What stands out on the face of this toxin that the binder covers? A proline, followed directly by a methionine, in a loop with basic residues on neighbouring stretches. The target is the Tse2 ADP-ribosyltransferase toxin domain-containing protein, from bacteria. Everything here, structures and outcomes alike, is computed; nothing was measured in an assay.

Target sequence: MQVEDLFLAPEDLYRLGNSTSPRLTNIRRPKDVDTIDVNGIAVVVANGKGISLSTKQRLDSAPMSGWVWKIPKGVQVPSGLRLLNDRPGHYSLCPVSNMPLDEFKGLLSKMAMKCQKVFKKQVV

Starting binder, a 67-residue minibinder: SLQALMNEPEVRQVRRKARRLRRLLRRNPGSRKTRRALEKYERVAIAWMKDEYPEYTEAEIREVLSQ

Computed backbone of the complex, before any changes:
Amino acid sequence: MQVEDLFLAPEDLYRLGNSTSPRLTNIRRPKDVDTIDVNGIAVVVANGKGISLSTKQRLDSAPMSGWVWKIPKGVQVPSGLRLLNDRPGHYSLCPVSNMPLDEFKGLLSKMAMKCQKVFKKQVV
Amino acid sequence: SLQALMNEPEVRQVRRKARRLRRLLRRNPGSRKTRRALEKYERVAIAWMKDEYPEYTEAEIREVLSQ
């Protein structure tokens, strides 16, 4: 089944972060994205890899503690980003086309401003 | 490499929790409650790591968690 590009959150989506940030701009390479070098500039490859967001069910089952950040259903992603529901309970927040890493971080910062800190998850 | 997996922040958190539960079980080896908690936590952690790090085998994941 082909995964269609989404440009808004089709349901409430969640991310573990810290008390001040959903940590969307903390990009790990190659874990989160692949990059290529273009004239000395890191360029993110638009291959579906991106920053992870989870459904509530996937968040609840995760074995980690942390501050929970929410992207409410219906929130639009910044122009240049898309959401892919690439496996059950998981969304990839990723570029629609190749772009400089710094540009991708800038768009993720805009998305982070739309996130709500909602509660602290603790695994006892 | 397994060292790279062990260095991931989320994996370090999971390893610390597993080690704490093992220490509690060593202090009270007959505790069914602590044994069940450890077994459940390990099962959940393995499932999550298999999903998050598909490039690693279950055996590799278990090795990392046992450390």
């Amino acid at each position: 089944m082909q995964v269609e590009d989404l440009f808004l959150a089709p349901e409430d989506l969640y991310r573990l972060g810290n008390s001040t940030s959903p940590r969307l701009t903390n990009i790990r390479r190659p874990k989160d994205v692949d990059t290529i070098d273009v004239n000395g500039i890191a360029v993110v490859v638009a291959n579906g890899k991106g920053i992870s967001l989870s459904t509530k069910q996937r968040l609840d089952s995760a074995p980690m503690s942390g501050w929970v950040w929410k992207i409410p259903k219906g929130v639009q992603v910044p122009s240049g980003l898309r959401l892919l529901n690439d496996r059950p309970g998981h969304y990839s927040l990723c570029p629609v086309s190749n772009m400089p890493l710094d540009e991708f971080k800038g768009l993720l910062s805009k998305m982070a401003m739309k996130c709500q800190k909602v509660f602290k998850k603790q695994v006892v | 490499s397994l060292q790279a997996l062990m260095n991931e922040p989320e994996v370090r958190q999971v390893r610390r929790k597993a080690r704490r539960l093992r220490r509690l079980l060593r202090r009270n080896p007959g505790s069914r409650k602590t044994r069940r908690a450890l077994e459940k936590y390990e099962r959940v952690a393995i499932a999550w790591m298999k999903d998050e790090y598909p490039e690693y085998t279950e055996a590799e994941i278990r090795e990392v968690l046992s450390q």

The proline is the target's P63, and the methionine is M64. In the starting model, the binder's V14, Y41, A45 and W48 pack on P63, while its acids E8, E10, D51 and E52 form salt bridges with the target's R28, K31, R58 and R87. Each trial below is judged against the current lead, which at first is this starting design.

Thinking about P9E for the binder: is it worth it? P9 sits at the start of helix 2 and has no steady contact with the target.

Result: Probably not; binding is predicted to fall, and the current lead stays. E9 finds no steady contact either. Nearby, E10 loses its salt bridge with the target's R28 and E52 its packing on K31, while W48 gains packing on R58. Those losses may matter, but nothing at position 9 itself explains the drop.

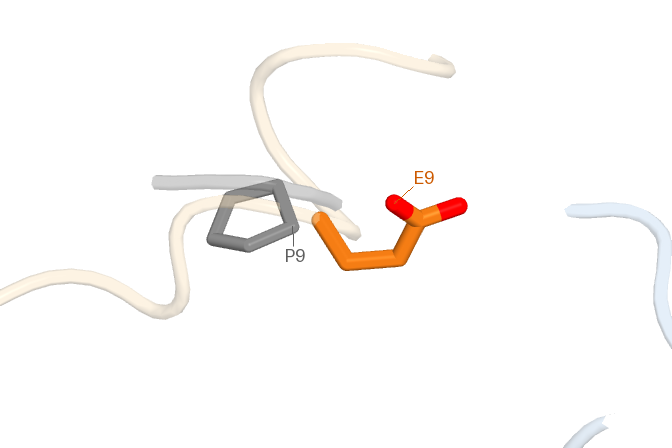
Close-up of P9E, old side chain gray and new one orange, with no target residue (blue) close enough to be drawn. The close-ups each come from a single predicted structure, whose polar contacts are dashed; the description keeps to bonds found in a majority of the models.

Would you expect W48F/E52Y to loosen this binder's hold on the target? Both sit on helix 3. W48 packs on the target's A62, P63 and M64; E52 packs on K31 and makes salt bridges with K31, R58 and R87.

Result: Yes, by a wide margin in the predictions, so neither substitution is kept. The modelled pose is too uncertain to read new contacts from. A likely reason is that tyrosine cannot replace glutamate's negative charge among three basic residues, though the pair leaves each share unknown.

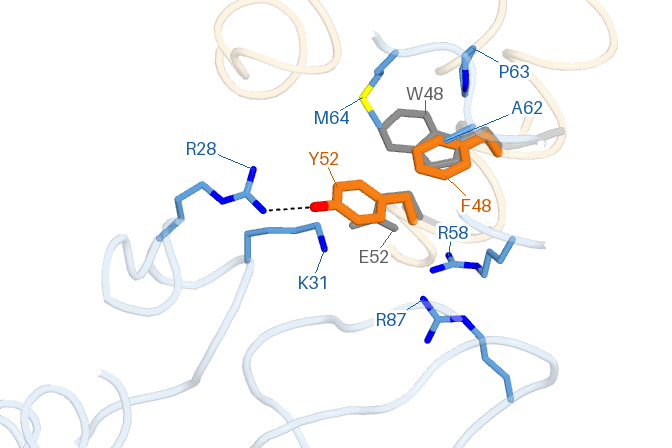
Close-up of W48F and E52Y with the target's R28, K31, R58, A62, P63, M64 and R87.

Would E10Y/W48F be a step backward for this binder? On helix 2, E10 packs on the target's M64 and forms a salt bridge with R28. W48 covers A62, P63 and M64.

Result: Yes, binding is predicted to worsen, and the lead is unchanged. Y10 still packs on M64 but has no charge to offer R28, which may be part of the cost. F48 keeps P63 and M64 but loses A62. E52 also loses its packing and salt bridge with K31. The two substitutions cannot be separated.

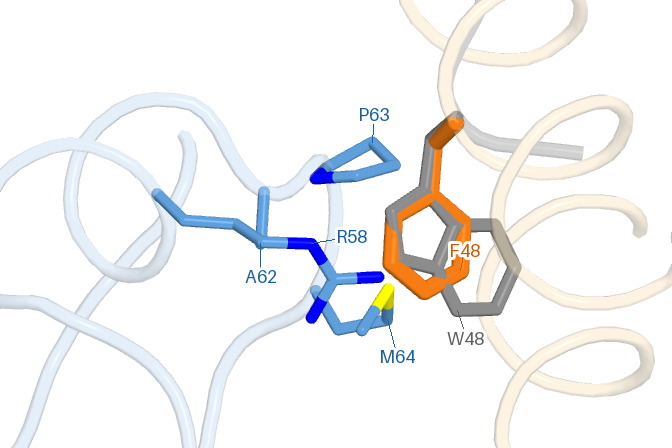
Close-up of W48F with the target's R58, A62, P63 and M64.

If Q13N/R15M/K17N were made, would you call the result a stronger or weaker binder? All three lie on helix 2. Q13 packs on the target's M64 and hydrogen-bonds to the backbone of S65; K17 hydrogen-bonds to the backbone of V124; the binder's R15 touches nothing steadily.

Result: Stronger, by prediction, and all three substitutions carry forward. N13 keeps both of Q13's contacts, and M15 stays clear of the target. N17 now hydrogen-bonds to the backbone of P63 and packs on V123 and V124. Swapping a charged lysine for a small neutral side chain may suit those valines, but the trio shares the credit.

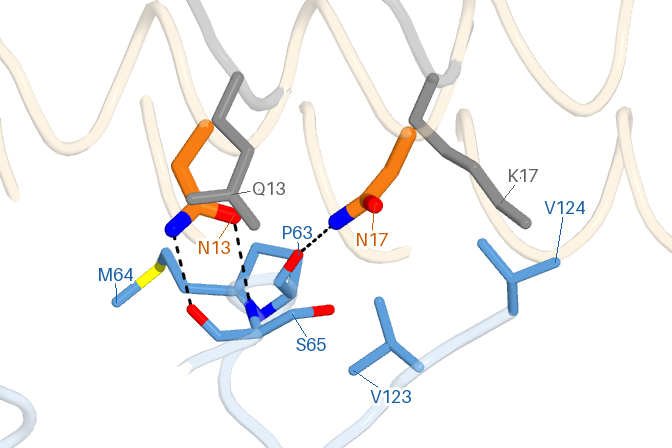
Close-up of Q13N and K17N with the target's P63, M64, S65, V123 and V124.

Is the N17H variant an improvement over the current lead for binding the target? N17, on helix 2, hydrogen-bonds to the backbone of P63 and packs on V123 and V124.

Result: No, it is a predicted step backward, and N17 stays. H17 hydrogen-bonds to S65 and packs on V123, but gives up the P63 bond and V124. The bulkier ring probably fits less well here, even though D51 regains packing on R87.

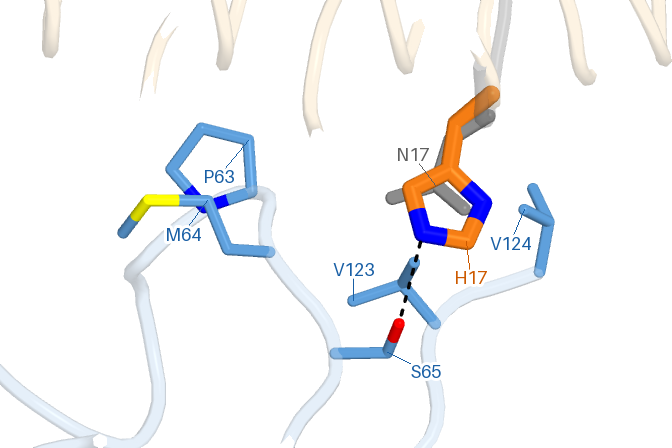
Close-up of N17H with the target's P63, M64, S65, V123 and V124.

Thinking about P9E/E10D: worth it? P9 now makes only slight contact with the target's R28, and its helix 2 neighbour E10 holds R28 in a salt bridge.

Result: Probably not; a large fall in binding is predicted, and both residues stay as they were. The pose is not modelled with confidence, so the contacts cannot explain the result. D10 keeps the charge on a shorter side chain, which may reach R28 less easily.

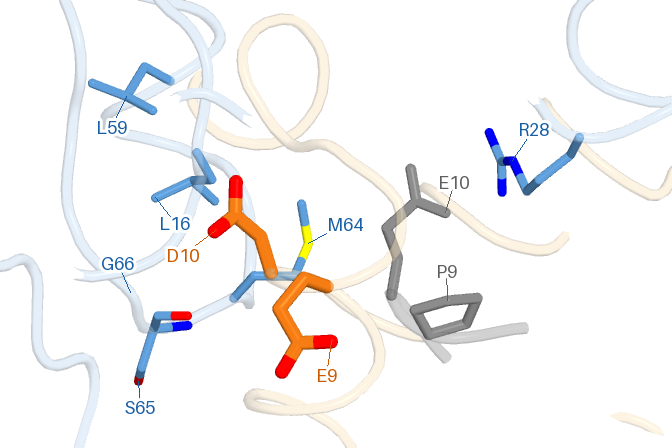
Close-up of P9E and E10D, the variant laid onto the earlier design's pose, with the target's L16, R28, L59, M64, S65 and G66.

Would you expect N13L/D51E to loosen the binder's hold? N13 packs on the target's M64 and hydrogen-bonds to the backbone of S65. Over on helix 3, D51 makes salt bridges with R58 and R87.

Result: Yes, the hold is predicted to loosen greatly, and the lead stands. L13 still packs on M64 but loses the bond to S65, as its side chain cannot hydrogen-bond. E51 keeps R58 and loses R87. R20 gains a hydrogen bond to the backbone of V124. Either substitution could be contributing.

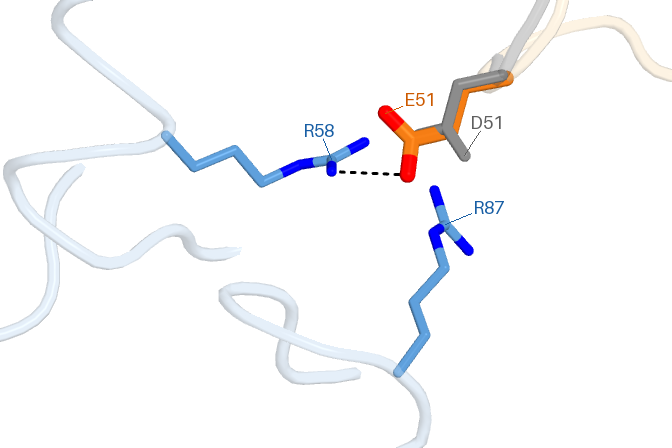
Close-up of D51E with the target's R58 and R87.

Would Y41F be a step backward for this binder? Y41, on helix 3, packs on the target's P63 and V123 and hydrogen-bonds to the backbone of P63.

Result: No, a step forward is predicted, and F41 joins the lead. It keeps the packing and gives up the hydrogen bond. Removing a polar hydroxyl beside proline and valine may be worth more than the bond it made. E10 also regains packing on M64 and D51 on R87, while V14 loses M64.

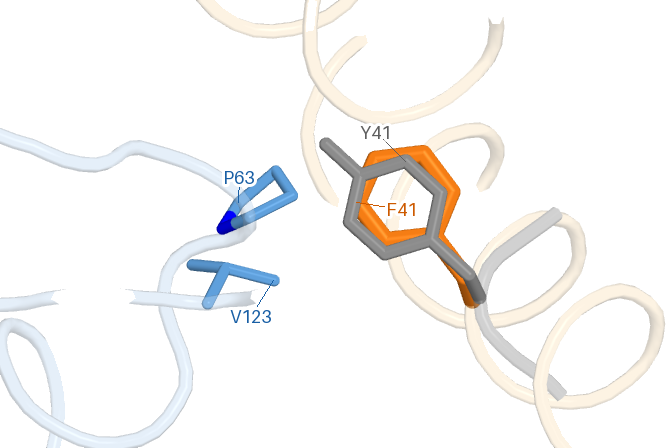
Close-up of Y41F with the target's P63 and V123.

If F41Y/D51H were made, would you call the result a stronger or weaker binder? F41 packs on the target's P63 and V123. D51 packs on R87 and forms salt bridges with R58 and R87.

Result: Weaker, the predictions say, so F41 and D51 remain. Y41 recovers its hydrogen bond to the backbone of P63, yet H51 only grazes R58, and A45 loses P63. Histidine cannot supply aspartate's negative charge, a plausible cause, though restoring the tyrosine may also count.

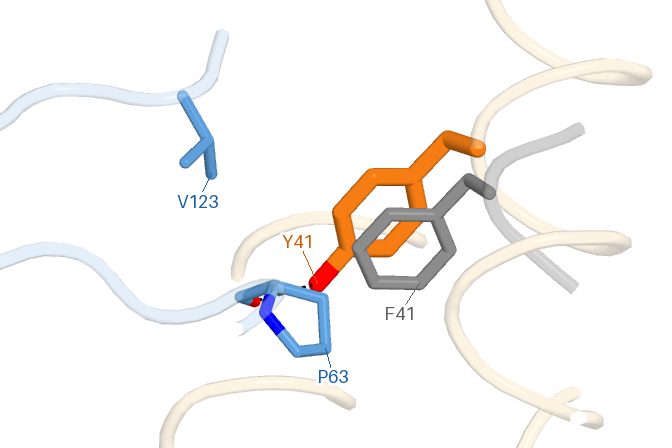
Close-up of F41Y with the target's P63 and V123.

Is the E8D/P9E variant an improvement over the current lead? E8, in the loop before helix 2, forms a salt bridge with the target's R28. P9 only brushes R28.

Result: Yes, an improvement is predicted, and both substitutions carry forward. D8 keeps the salt bridge and adds packing on R28; E9 forms a new one with R23; E10 now packs on R28 too. Another negative charge beside this basic loop probably helps. P9E alone fared worse on the starting design, so its value seems to depend on its surroundings.

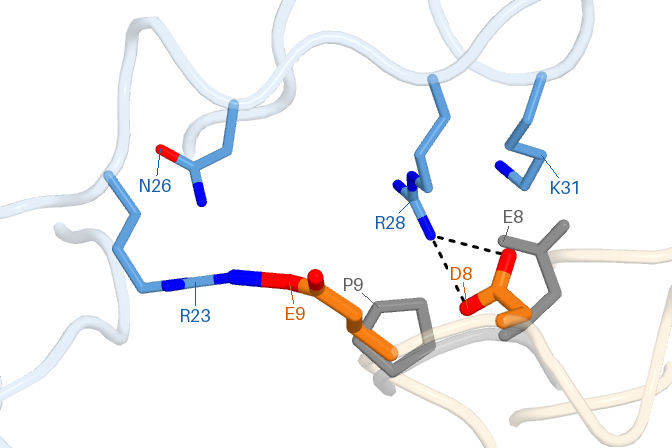
Close-up of E8D and P9E with the target's R23, N26, R28 and K31.

Thinking about D51E/Y53F for the binder: worth it? D51 packs on the target's R87 and has salt bridges with R58 and R87. Y53, in the loop after helix 3, packs on K31 and hydrogen-bonds to R28.

Result: Not for binding; no real change is expected, and the lead stays. E51 keeps both salt bridges but not the packing, and F53 keeps K31 but not the hydrogen bond. V44 gains packing on P63. The preserved charge at 51 may be why so little changes.

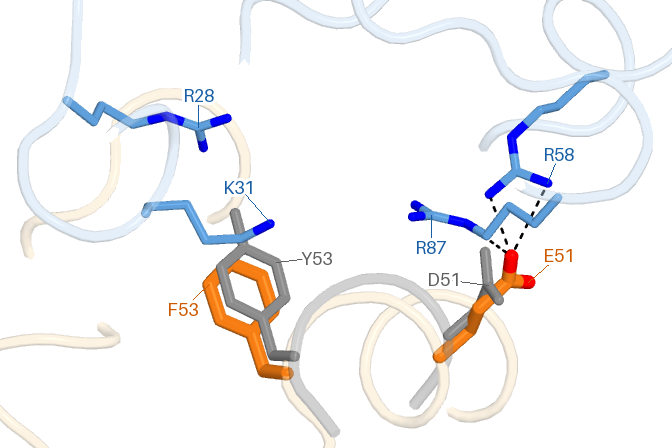
Close-up of D51E and Y53F with the target's R28, K31, R58 and R87.

Would you expect E9H/L24F to loosen the binder's hold on the target? E9 has its salt bridge with the target's R23, and L24, further along helix 2, lightly touches V124.

Result: No, the hold is predicted to be about unchanged, and neither substitution is adopted. H9 trades the salt bridge for packing on R28, and F24 has no steady contact. The R23 salt bridge may therefore be worth only a little.

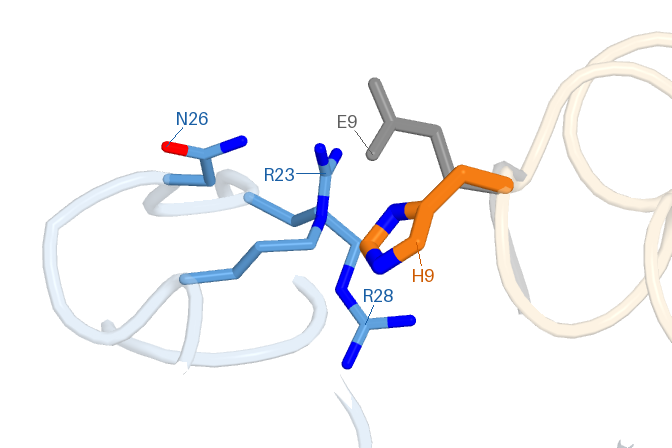
Close-up of E9H with the target's R23, N26 and R28.

Would R20N/D51Q/E52Y be a step backward? R20 slightly touches the target's Q122. D51 and E52 both form salt bridges with R58 and R87, and E52 also holds K31.

Result: Yes, binding is predicted to worsen badly, and the lead stays. The whole pose shifts. Y52 packs on R58 and P88, Q51 barely meets Q57 and S61, and N20 touches nothing steadily. D8 loses R28, while E9 leaves R23 for the target's R15 and lies near the like-charged D32. Removing two acids that face arginines is a likely cause.

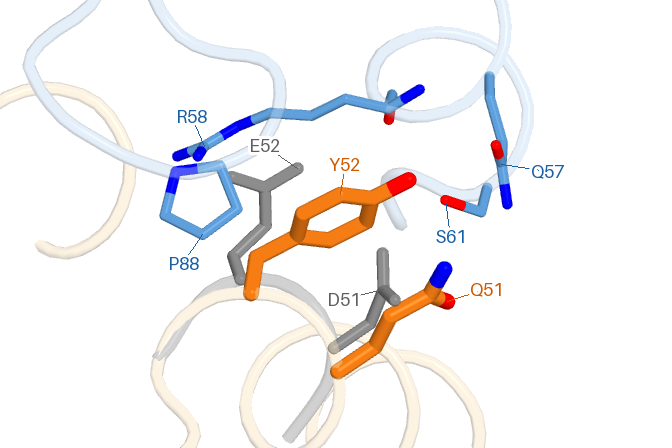
Close-up of D51Q and E52Y, the old binder laid onto the new pose, with the target's Q57, R58, S61 and P88.

If E9Q/D51Q were made, would you call the result a stronger or weaker binder? E9 pairs with the target's R23, and D51 with R58 and R87.

Result: Neither; predicted binding is comparable, and the lead is kept. Q9 just touches R23, Q51 has no steady contact, and E52 loses its salt bridge with K31. Those losses would suggest a weaker binder, so the contacts do not explain the tie, although E52 still holds R58 and R87.

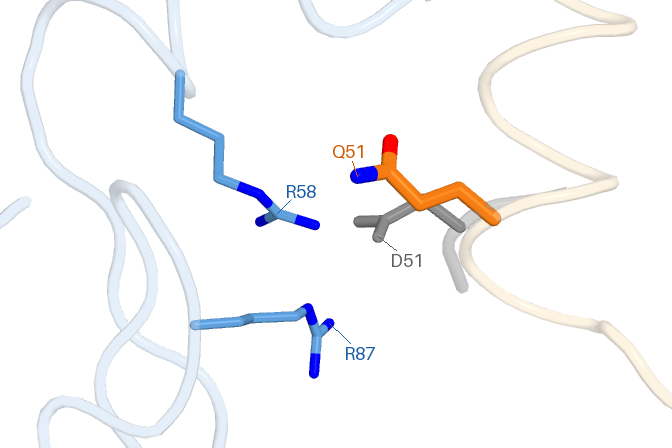
Close-up of D51Q with the target's R58 and R87.

Is the N13Q variant an improvement over the current lead? N13 packs on the target's M64 and hydrogen-bonds to the backbone of S65.

Result: No, it is a step backward by prediction, and N13 stays. Q13 makes the same contacts, but N17 loses its hydrogen bond to S65. The longer side chain may crowd its neighbour slightly.

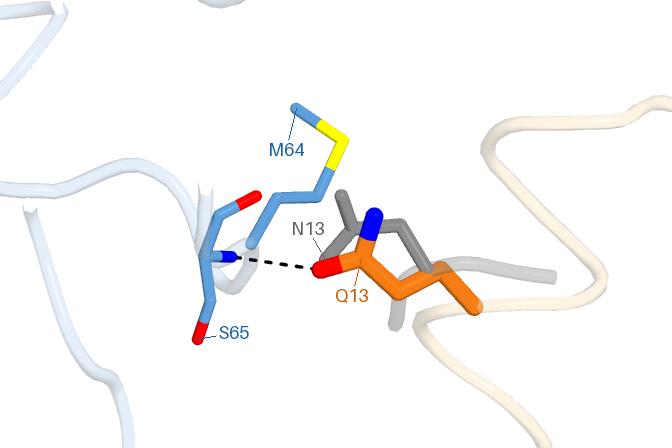
Close-up of N13Q with the target's M64 and S65.

Thinking about N13L/L24F: worth it? N13 has those same contacts with M64 and S65, and L24 only skims V124.

Result: Probably not; a large drop in binding is predicted, and the lead holds. L13 keeps M64 but loses the S65 bond, N17 loses S65 and V123, and L21 loses V124. V14 gains M64, and R20 bonds to the backbone of V123. Since L24F also sat in a pair that changed little, the nonpolar leucine at 13 is the likelier culprit.

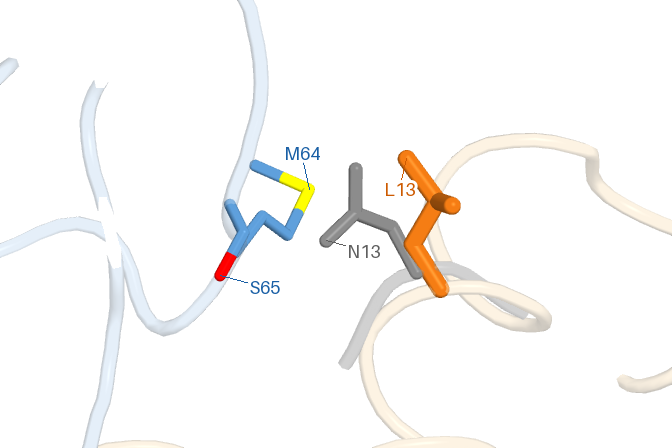
Close-up of N13L with the target's M64 and S65.

Would you expect E9P/N13Q/N17Y to loosen the binder's hold? E9 pairs with the target's R23, N13 holds M64 and S65, and N17 hydrogen-bonds to S65 and the backbone of P63 while packing on V123.

Result: Yes, much looser binding is predicted, and nothing carries forward. P9 only touches R28, and Y17 keeps V123 but neither hydrogen bond. Q13 keeps its contacts and adds a bond to the S65 side chain. E10, V14 and L21 lose packing on R28, P63 and V124. Tyrosine's bulk at 17 may contribute, but three changes are mixed.

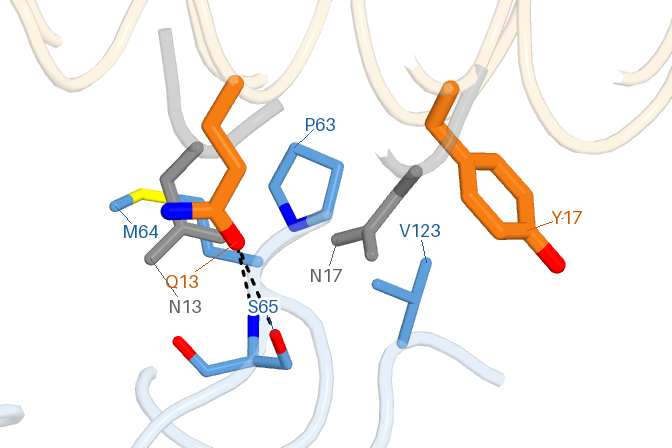
Close-up of N13Q and N17Y with the target's P63, M64, S65 and V123.

Would E9D/E10Q/Y53D be a step backward for this binder? E9 pairs with the target's R23; E10 packs on R28 and M64 and forms a salt bridge with R28; Y53 packs on K31 and hydrogen-bonds to R28.

Result: Yes, binding is predicted to worsen, and the lead stays. D9 keeps R23, and D53 gains a salt bridge with K31, as does D8. Q10 has only a hydrogen bond to R28, and E52 loses K31 altogether. Losing the charge at 10 may weigh most, but the trio cannot settle it.

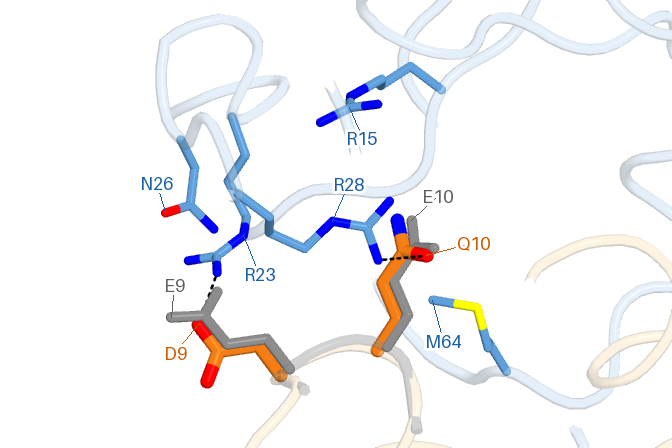
Close-up of E9D and E10Q with the target's R15, R23, N26, R28 and M64.

Which design is the overall best? The one that took on E8D/P9E, which also carries Q13N, R15M, K17N and Y41F. It is predicted to bind far better than the starting design, with a confidently modelled interface.

Final binder sequence: SLQALMNDEEVRNVMRNARRLRRLLRRNPGSRKTRRALEKFERVAIAWMKDEYPEYTEAEIREVLSQ

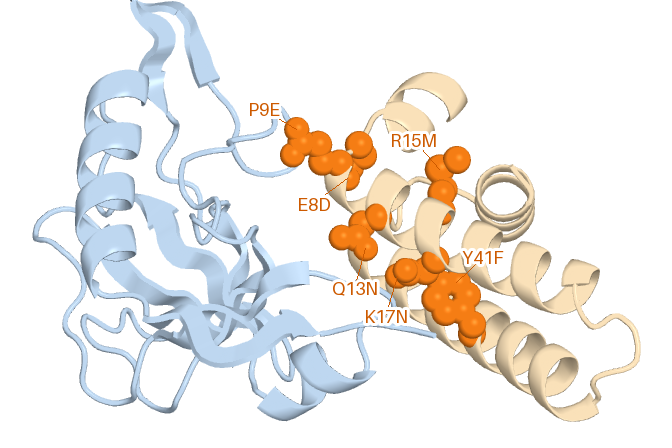
The whole final complex, target pale blue and binder pale orange, with side chains that differ from the start as orange spheres.

So what does this target want from a binder? The predictions favor a nonpolar patch on P63, M64 and V123, flanked by acids. Position 41 wants a flat aromatic without a hydroxyl: phenylalanine gained on its own. Tryptophan at 48 looks worth keeping, since phenylalanine appeared only in losing pairs.

Position 13 wants a small polar side chain that bonds to the backbone of S65. Glutamine lost alone, and leucine was in two heavily losing pairs. Position 17 also favors asparagine; histidine lost alone, and tyrosine lost in company.

Acids at 8, 10 and 52 suit R28, K31, R58 and R87. Every change tried at 10 or 52 came in a losing combination, so avoid tyrosine at 52 and be wary of altering 10. Positions 9 and 51 are more forgiving: each lost its acid in a trial that came out level, though other combinations there fared badly. At 53, phenylalanine was tolerated beside D51E, while aspartate came in a losing trio.